The target is a bacterial Trm112 family protein.

Target sequence: MKPDPELLNLLCCPETHQAVRPAPPALLEQVNLQIASGTLKNRAGRVVKERLDDGLLRADGKLLYPLWQDIPVMLVNEAIPL

Starting minibinder sequence: SIKALIAALQVYVTMGLSEEEVAKAMHKYMKGMSKKEIKKEIRKIAKEAEKIKDDPKEFRKFMKEVRDKFLKKQ

Predicted complex (target, then binder):
């Protein structure tokens, strides 16, 4: 994802209003390994079955919003607690 | 980029960002649309997304349709 600073400043967590930024590649890789192992649950407690194409990491590093097929999913229940 | 634009639209829908701020950002990327047209589209998108925001599969499907619509206007 190519960041546009103005658009990134508009993005925040719907729950806490903290900023979000593109997830580091290493974090995305680690999350995708857990998804492949069937061990990763989202905030709703559902097992995440689809690998992430990218992600938006909340500023505190504790919540990752998935991005699939160029669609960021800014829904708290779909986000991945870290 | 269109990814960032779709992300901004979703934040607008989920947390009630200023319509004016989102429209201003979208206007920079959608040069063929006036601010008035963009605001109209944003309101329409928000109304539909609100109905389905608790259904993640329908929400993703709808936002993909929105993305594809804006891609065709580039």
């Amino acid at each position: 994802m190519k960041p546009d600073p103005e658009l990134l400043n508009l993005l925040c967590c719907p729950e806490t209003h903290q900023a979000v930024r593109p997830a580091p590649p290493a974090l995305l890789e680690q999350v995708n390994l857990q998804i492949a192992s069937g061990t990763l649950k989202n905030r709703a407690g559902r097992v995440v079955k689809e690998r992430l194409d990218d992600g938006l990491l909340r500023a505190d590093g504790k919540l990752l919003y998935p991005l699939w097929q160029d669609i960021p999913v800014m829904l708290v229940n779909e986000a991945i607690p870290l | 980029s269109i990814k960032a634009l779709i992300a901004a639209l979703q934040v607008y829908v989920t947390m009630g960002l200023s319509e004016e701020e989102v429209a201003k950002a979208m206007h920079k990327y959608m040069k063929g649309m006036s601010k008035k047209e963009i605001k109209k589209e944003i309101r329409k998108i928000a109304k539909e997304a609100e109905k389905i925001k608790d259904d993640p599969k329908e929400f993703r499907k709808f936002m993909k349709e929105v993305r594809d619509k804006f891609l065709k206007k580039q």

Every structure described here, and every gain, loss or lack of change in binding, is a computational estimate rather than a measurement.

## Q to E at position 10

The Q to E mutant at position 10 looks like a step backward in predicted binding from the starting design, which remains the current lead. Binder Q10, in helix 1, rests against target P72 and M74 and hydrogen bonds to their backbone. The mutant cannot be placed on the target with confidence. Glutamate has nearly the same shape but is charged and lacks the amide hydrogens, so it probably cannot satisfy the same backbone groups.

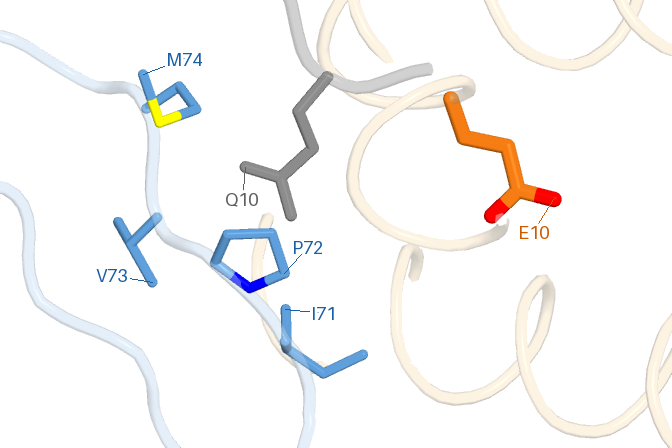
Q to E at position 10, with the mutant laid onto the earlier pose, showing the old side chain in gray, the new one in orange and target I71, P72, V73 and M74 in blue. The close-ups each come from a single predicted structure, whose polar contacts are dashed; only those that persist from model to model count as bonds in the text.

## Y to N at position 29

The Y to N mutation at position 29 is predicted to leave the binder less able to bind the target. Binder Y29, in helix 2, only grazes target D4, yet no reliable pose emerges for the mutant. So small a contact does not explain the loss. Asparagine is shorter and less suited to a helix, so the cost may lie in the binder's own fold.

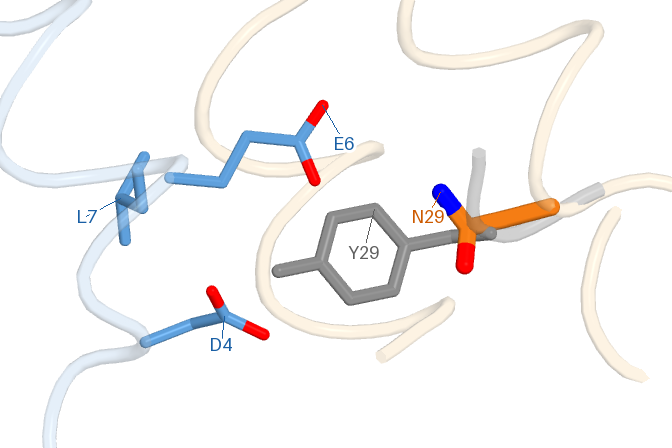
Y to N at position 29, with target D4, E6 and L7.

## K to Y at position 64

Following K to Y at position 64, the target is expected to be bound about as well as by the current lead. Binder K64, in helix 4, lies against target I71. Tyrosine keeps that contact, touches target Q69, and hydrogen bonds to Q69 and the backbone of target W68, while binder K3 loses target M1. The new bonds may only repay the cost of displacing water, and the mutation is not kept.

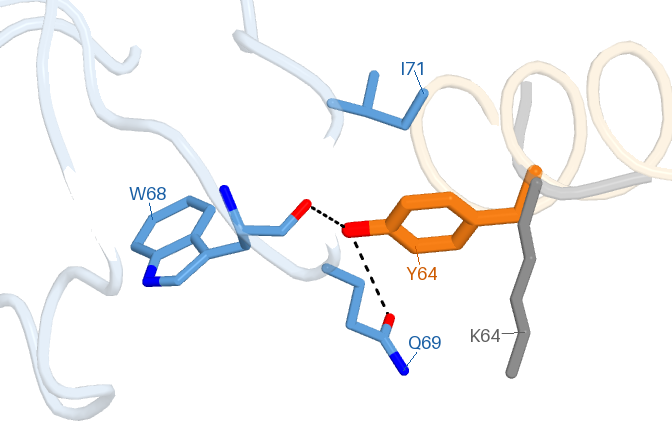
K to Y at position 64, with target W68, Q69 and I71.

## A to L at position 25

The A to L mutant at position 25, set against the current lead, is modelled as a weaker binder. Binder A25, in helix 2, sits just within reach of target L7 and L10. Leucine would match their hydrophobic character, but the mutant has no dependable bound pose. One reading is that the space beside helix 2 is too tight for the longer side chain.

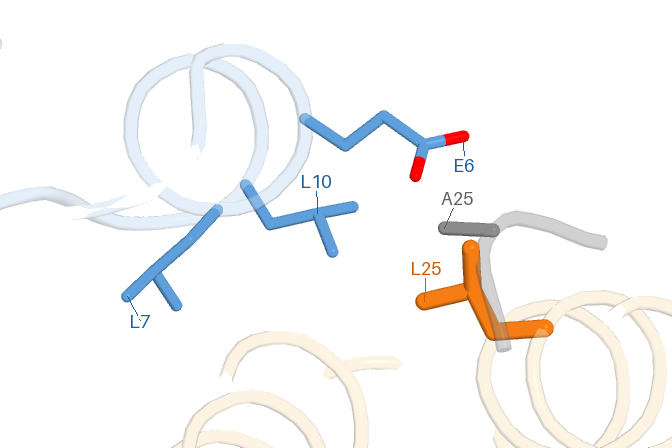
A to L at position 25, with target E6, L7 and L10.

## A to V at position 8

The A to V mutant at position 8 is expected to bind more strongly than the current lead. Binder A8, in helix 1, scarcely reaches target L7, L10 and L11, whereas valine packs against all three. Its two additional methyl groups appear to fill a small gap over this hydrophobic face of the target helix. The mutant becomes the current lead.

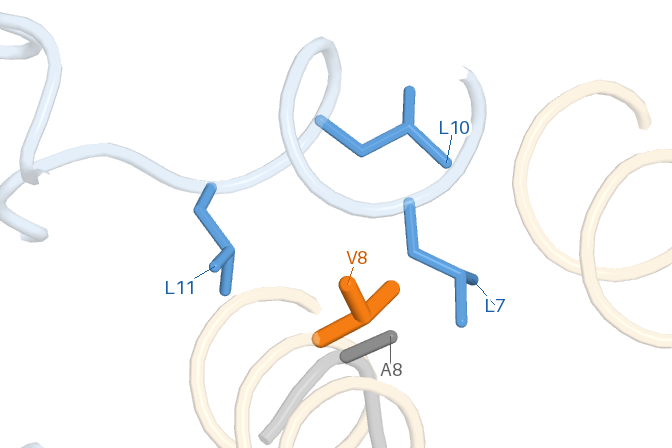
A to V at position 8, with target L7, L10 and L11.

## K to R at position 3

Under K to R at position 3, the computed affinity hardly moves. Binder K3, in helix 1, contacts target M1, L67 and D70 and forms a salt bridge with D70. Arginine retains the L67 and D70 interactions and adds a salt bridge to target D54, but gives up M1. The exchange seems to be an even one, and lysine stays.

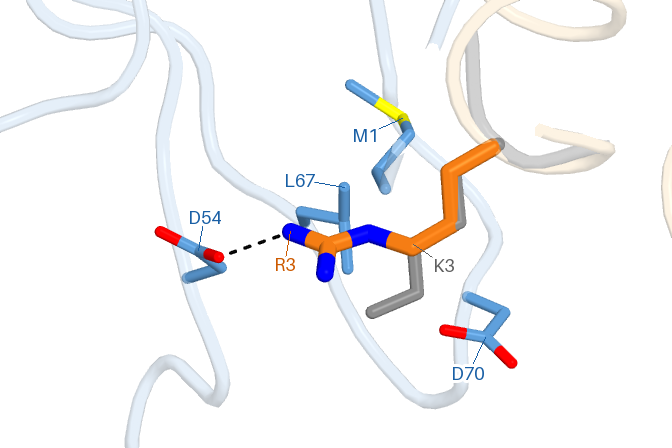
K to R at position 3, with target M1, D54, L67 and D70.

## V to I at position 22

The V to I mutant at position 22 looks like a large step backward in predicted binding. Binder V22, in helix 2, makes only marginal contact with target L10, and the mutant's placement is too uncertain to assign contacts. The interface does not account for so large an effect from one extra carbon. The position may be tightly confined within the binder.

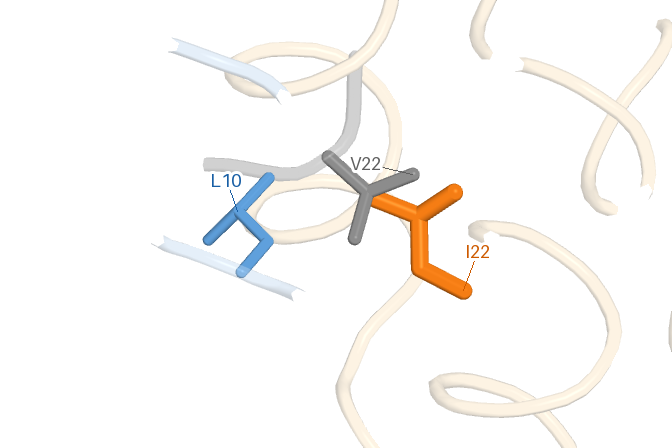
V to I at position 22, with the mutant laid onto the earlier pose beside target L10.

## K to L at position 73

The K to L mutation at position 73 is predicted to leave the binder about as able to bind the target as before. Neither side chain, near the end of helix 4, makes a lasting contact with the target, which fits the neutral result. Binder A7 loses its contact with target L11 at no evident cost. The mutation is not carried forward.

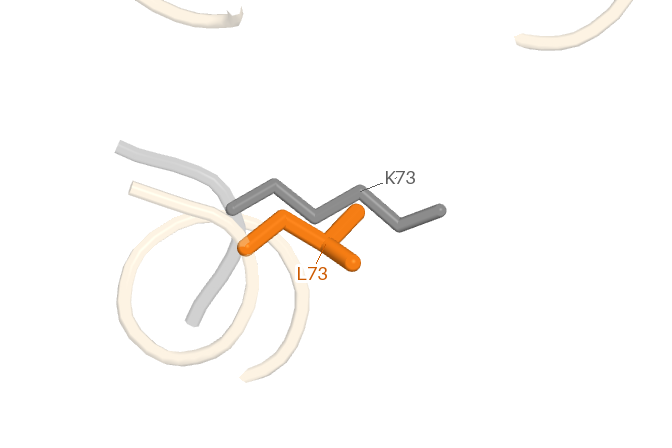
K to L at position 73, with no target residue near enough to be drawn.

## M to A at position 15

Following M to A at position 15, the target is predicted to be bound better than by the current lead. Binder M15, in helix 1, lies against target loop residues C12, P14 and H17. Alanine touches only P14, and binder A25 gains a contact with target E6. Removing a long, flexible side chain may let the binder settle more comfortably against the loop. This mutant, which also carries V8, becomes the current lead.

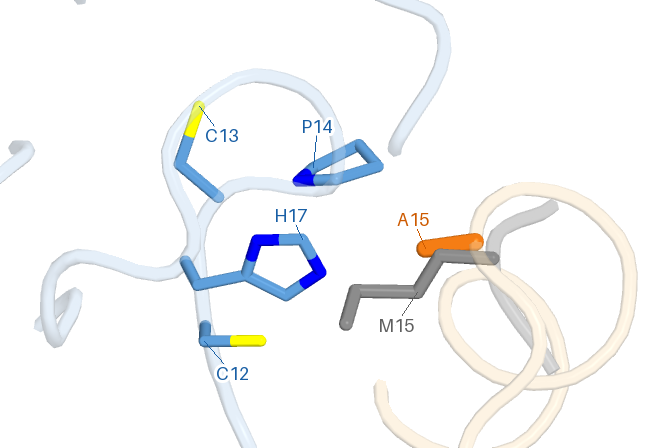
M to A at position 15, with target C12, C13, P14 and H17.

## R to T at position 67

Set against the current lead, the R to T mutant at position 67 is modelled as a far weaker binder. Both side chains reach from helix 4 to target I71, but three contacts disappear elsewhere: binder A7 with target L11, binder V11 with target C12, and binder A25 with target E6. These scattered losses suggest that the short, branched threonine alters how the whole binder sits.

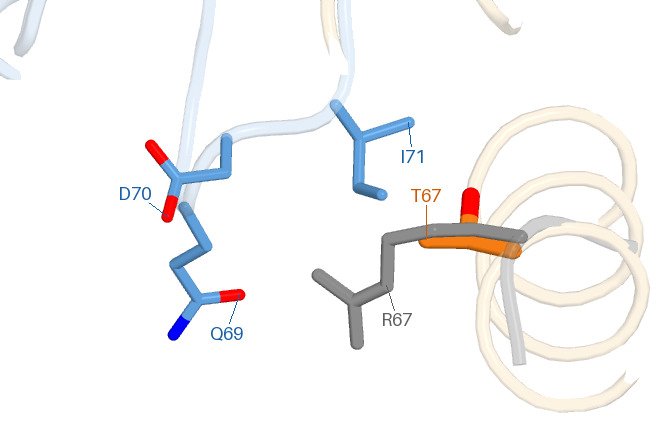
R to T at position 67, with target Q69, D70 and I71.

## V to Y at position 22

The V to Y mutant at position 22 is expected to bind much more weakly than the current lead. Tyrosine loses the faint contact of binder V22 with target L10. Binder Y29 gains a hydrogen bond to target D4, while binder A25 parts from target E6. As with isoleucine, a side chain larger than valine may disturb the seating of helix 2.

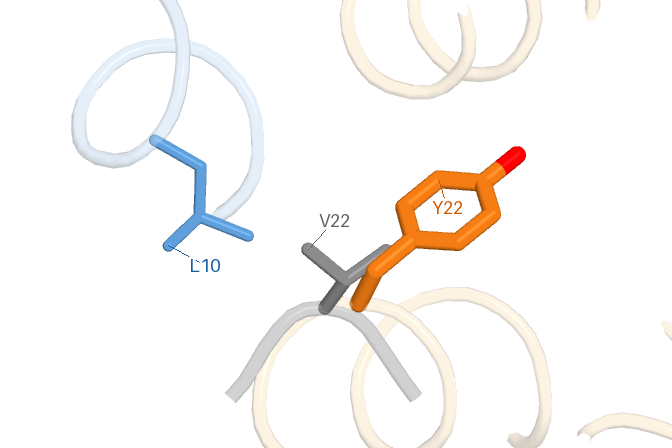
V to Y at position 22, with target L10.

## R to T at position 60

Under R to T at position 60, the predicted affinity moves downward. Binder R60, in helix 4, forms a salt bridge with target E50 and lies along target W68 and V73. Threonine merely brushes target I71 and V73, and target L7 trades a contact with binder A4 for one with A25. The site probably rewards both the charge and the reach of arginine.

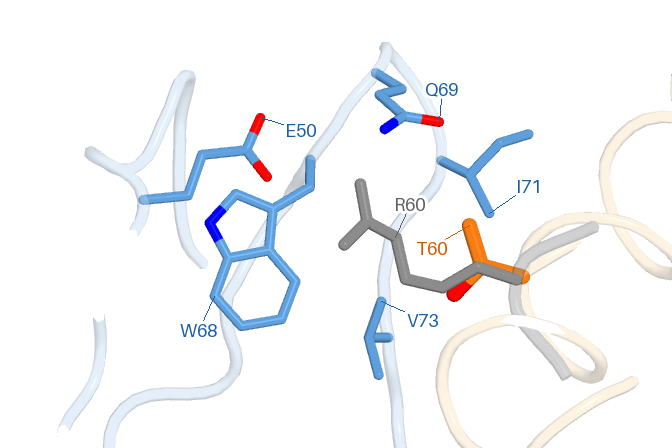
R to T at position 60, with target E50, W68, Q69, I71 and V73.

## M to F at position 63

The M to F mutant at position 63 looks like an improvement in predicted binding. In helix 4, methionine and phenylalanine alike make only glancing contact with target I71, so the contacts do not explain the gain. The rigid ring may firm up the binder's own packing. F63 joins V8 and A15 in the current lead.

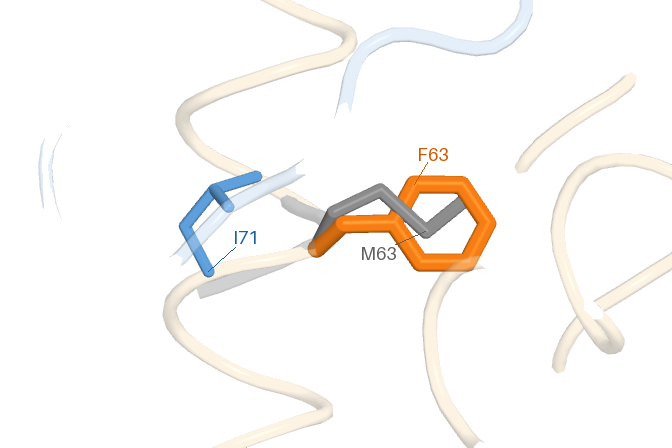
M to F at position 63, with target I71.

## V to Y at position 8

The V to Y mutation at position 8 is predicted to leave the binder less able to bind the target. Binder V8 meets target L7, L10 and L11, but tyrosine keeps only the last two. Binder A25 and K28 also stop packing against target E6. A space that favors valine over alanine seems too small for an aromatic ring, which may push helix 2 away from the target.

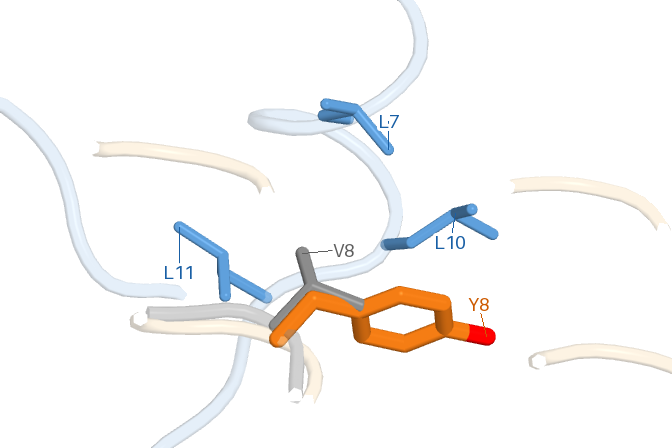
V to Y at position 8, with target L7, L10 and L11.

## V to W at position 8

Following V to W at position 8, the target is expected to be bound far less well than by the current lead. Tryptophan also retains target L10 and L11 and loses L7. In addition, binder S1 loses its backbone hydrogen bond to target D4, and binder A25 and Y29 separate from target E6 and L7, respectively. The heavier penalty for the larger ring supports crowding as the cause.

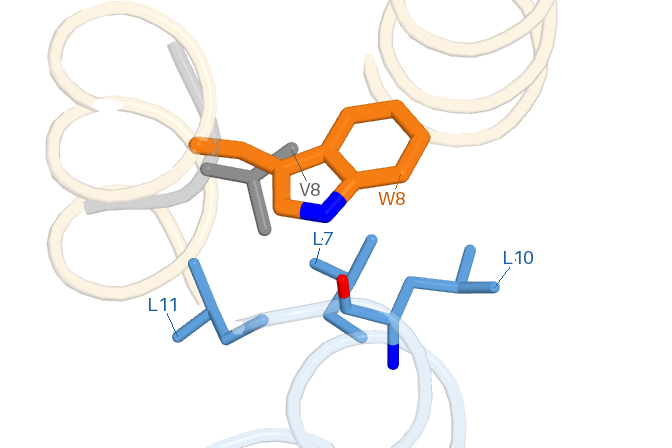
V to W at position 8, with target L7, L10 and L11.

## K to T at position 64

The K to T mutant at position 64 is expected to show binding on par with the current lead. Threonine preserves the contact of binder K64 with target I71, and binder K3 picks up target M1. Together with the tyrosine result, this suggests a tolerant position where quite different side chains can cover I71. Lysine is retained.

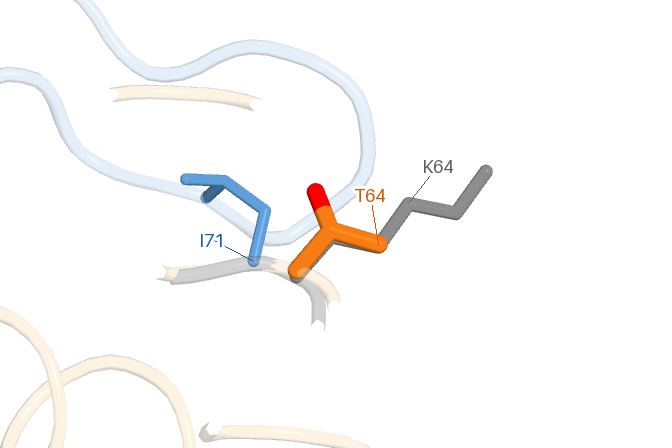
K to T at position 64, with target I71.

## A to K at position 7

Under A to K at position 7, the computed affinity drops sharply. Binder A7, in helix 1, nestles among target L11, P72 and M74, and lysine exchanges M74 for target L56. Binder L5, V11 and T14 gain contacts with target L7, L11 and P14, respectively. However, binder S1 loses its hydrogen bond to target D4, and binder A25 and K28 no longer pack against target E6. A long, charged side chain in this hydrophobic recess probably forces the binder to shift.

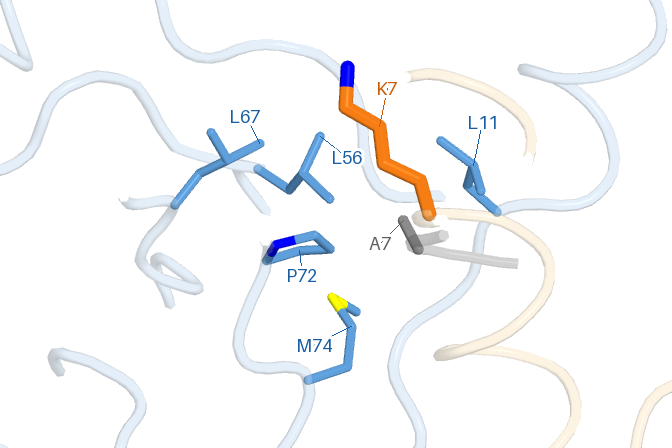
A to K at position 7, with target L11, L56, L67, P72 and M74.

## Q to I at position 10

The Q to I mutant at position 10 looks like a setback in predicted binding. Isoleucine lies against target P72 and M74 but cannot reproduce the hydrogen bonds of binder Q10 to their backbone. Binder I6 and A7 lose target P72, and A7 also loses M74, while binder V11, T14 and L17 gain target L11, P14 and L10, respectively. The losses with both isoleucine and glutamate point to the neutral amide as the useful feature.

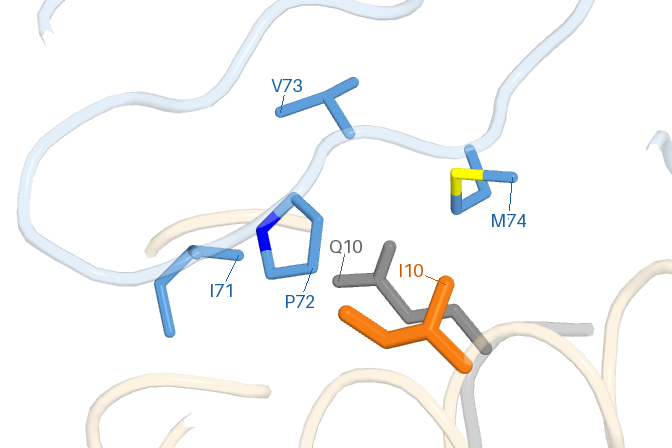
Q to I at position 10, with target I71, P72, V73 and M74.

## F to G at position 59

The F to G mutation at position 59 is predicted to leave the binder much less able to bind the target. Binder F59, in helix 4, rests on target L75, whereas glycine holds no lasting contact. A new hydrogen bond from binder K64 to target Q69 does not compensate. Glycine removes hydrophobic surface and probably loosens the helix as well, and the current lead stands.

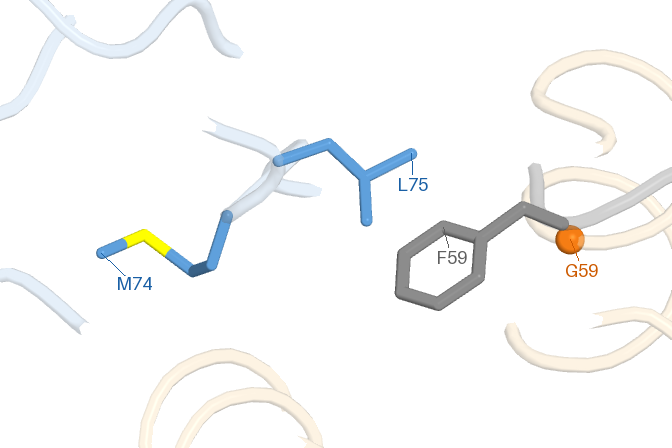
F to G at position 59, with target M74 and L75.

## The resulting design and the target's preferences

The best design of the series carries A to V at position 8, M to A at position 15 and M to F at position 63. It is predicted to bind far better than the starting design, and its interface is modelled with confidence.

Final sequence: SIKALIAVLQVYVTAGLSEEEVAKAMHKYMKGMSKKEIKKEIRKIAKEAEKIKDDPKEFRKFFKEVRDKFLKKQ

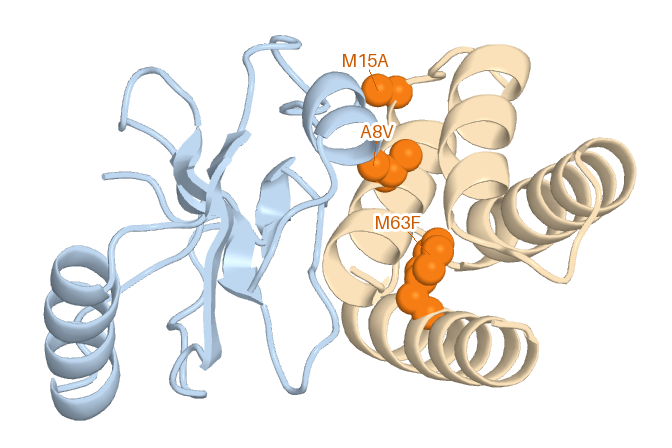
The final complex, with the target in pale blue, the binder in pale orange and the side chains that differ from the start as orange spheres.

The predictions favor a binder that covers the target's hydrophobic surface with closely sized side chains on helix 1. Alanine suits position 7, against target L11, P72 and M74, and position 15, against target P14. At position 8, valine fits target L7, L10 and L11 better than either alanine or the large rings tried. Position 10 favors glutamine, whose amide bonds to the backbone of target P72 and M74.

On helix 4, the predictions favor phenylalanine at position 59 against target L75, arginine at 60 to pair with target E50, and arginine at 67 beside target Q69 and I71. Phenylalanine at 63 is preferred despite little direct contact, as are binder V22, A25 and Y29 on helix 2. Position 3 accepts lysine or arginine opposite target D70, and positions 64 and 73 tolerate the replacements tried.

The predictions argue against a long, charged residue at position 7, aromatic bulk at 8, loss of the amide at 10, larger side chains at 22 or 25, and much shorter ones at 29, 59, 60 or 67. Added contacts alone do not reliably improve predicted binding to this target, and the fit of each side chain appears to matter more.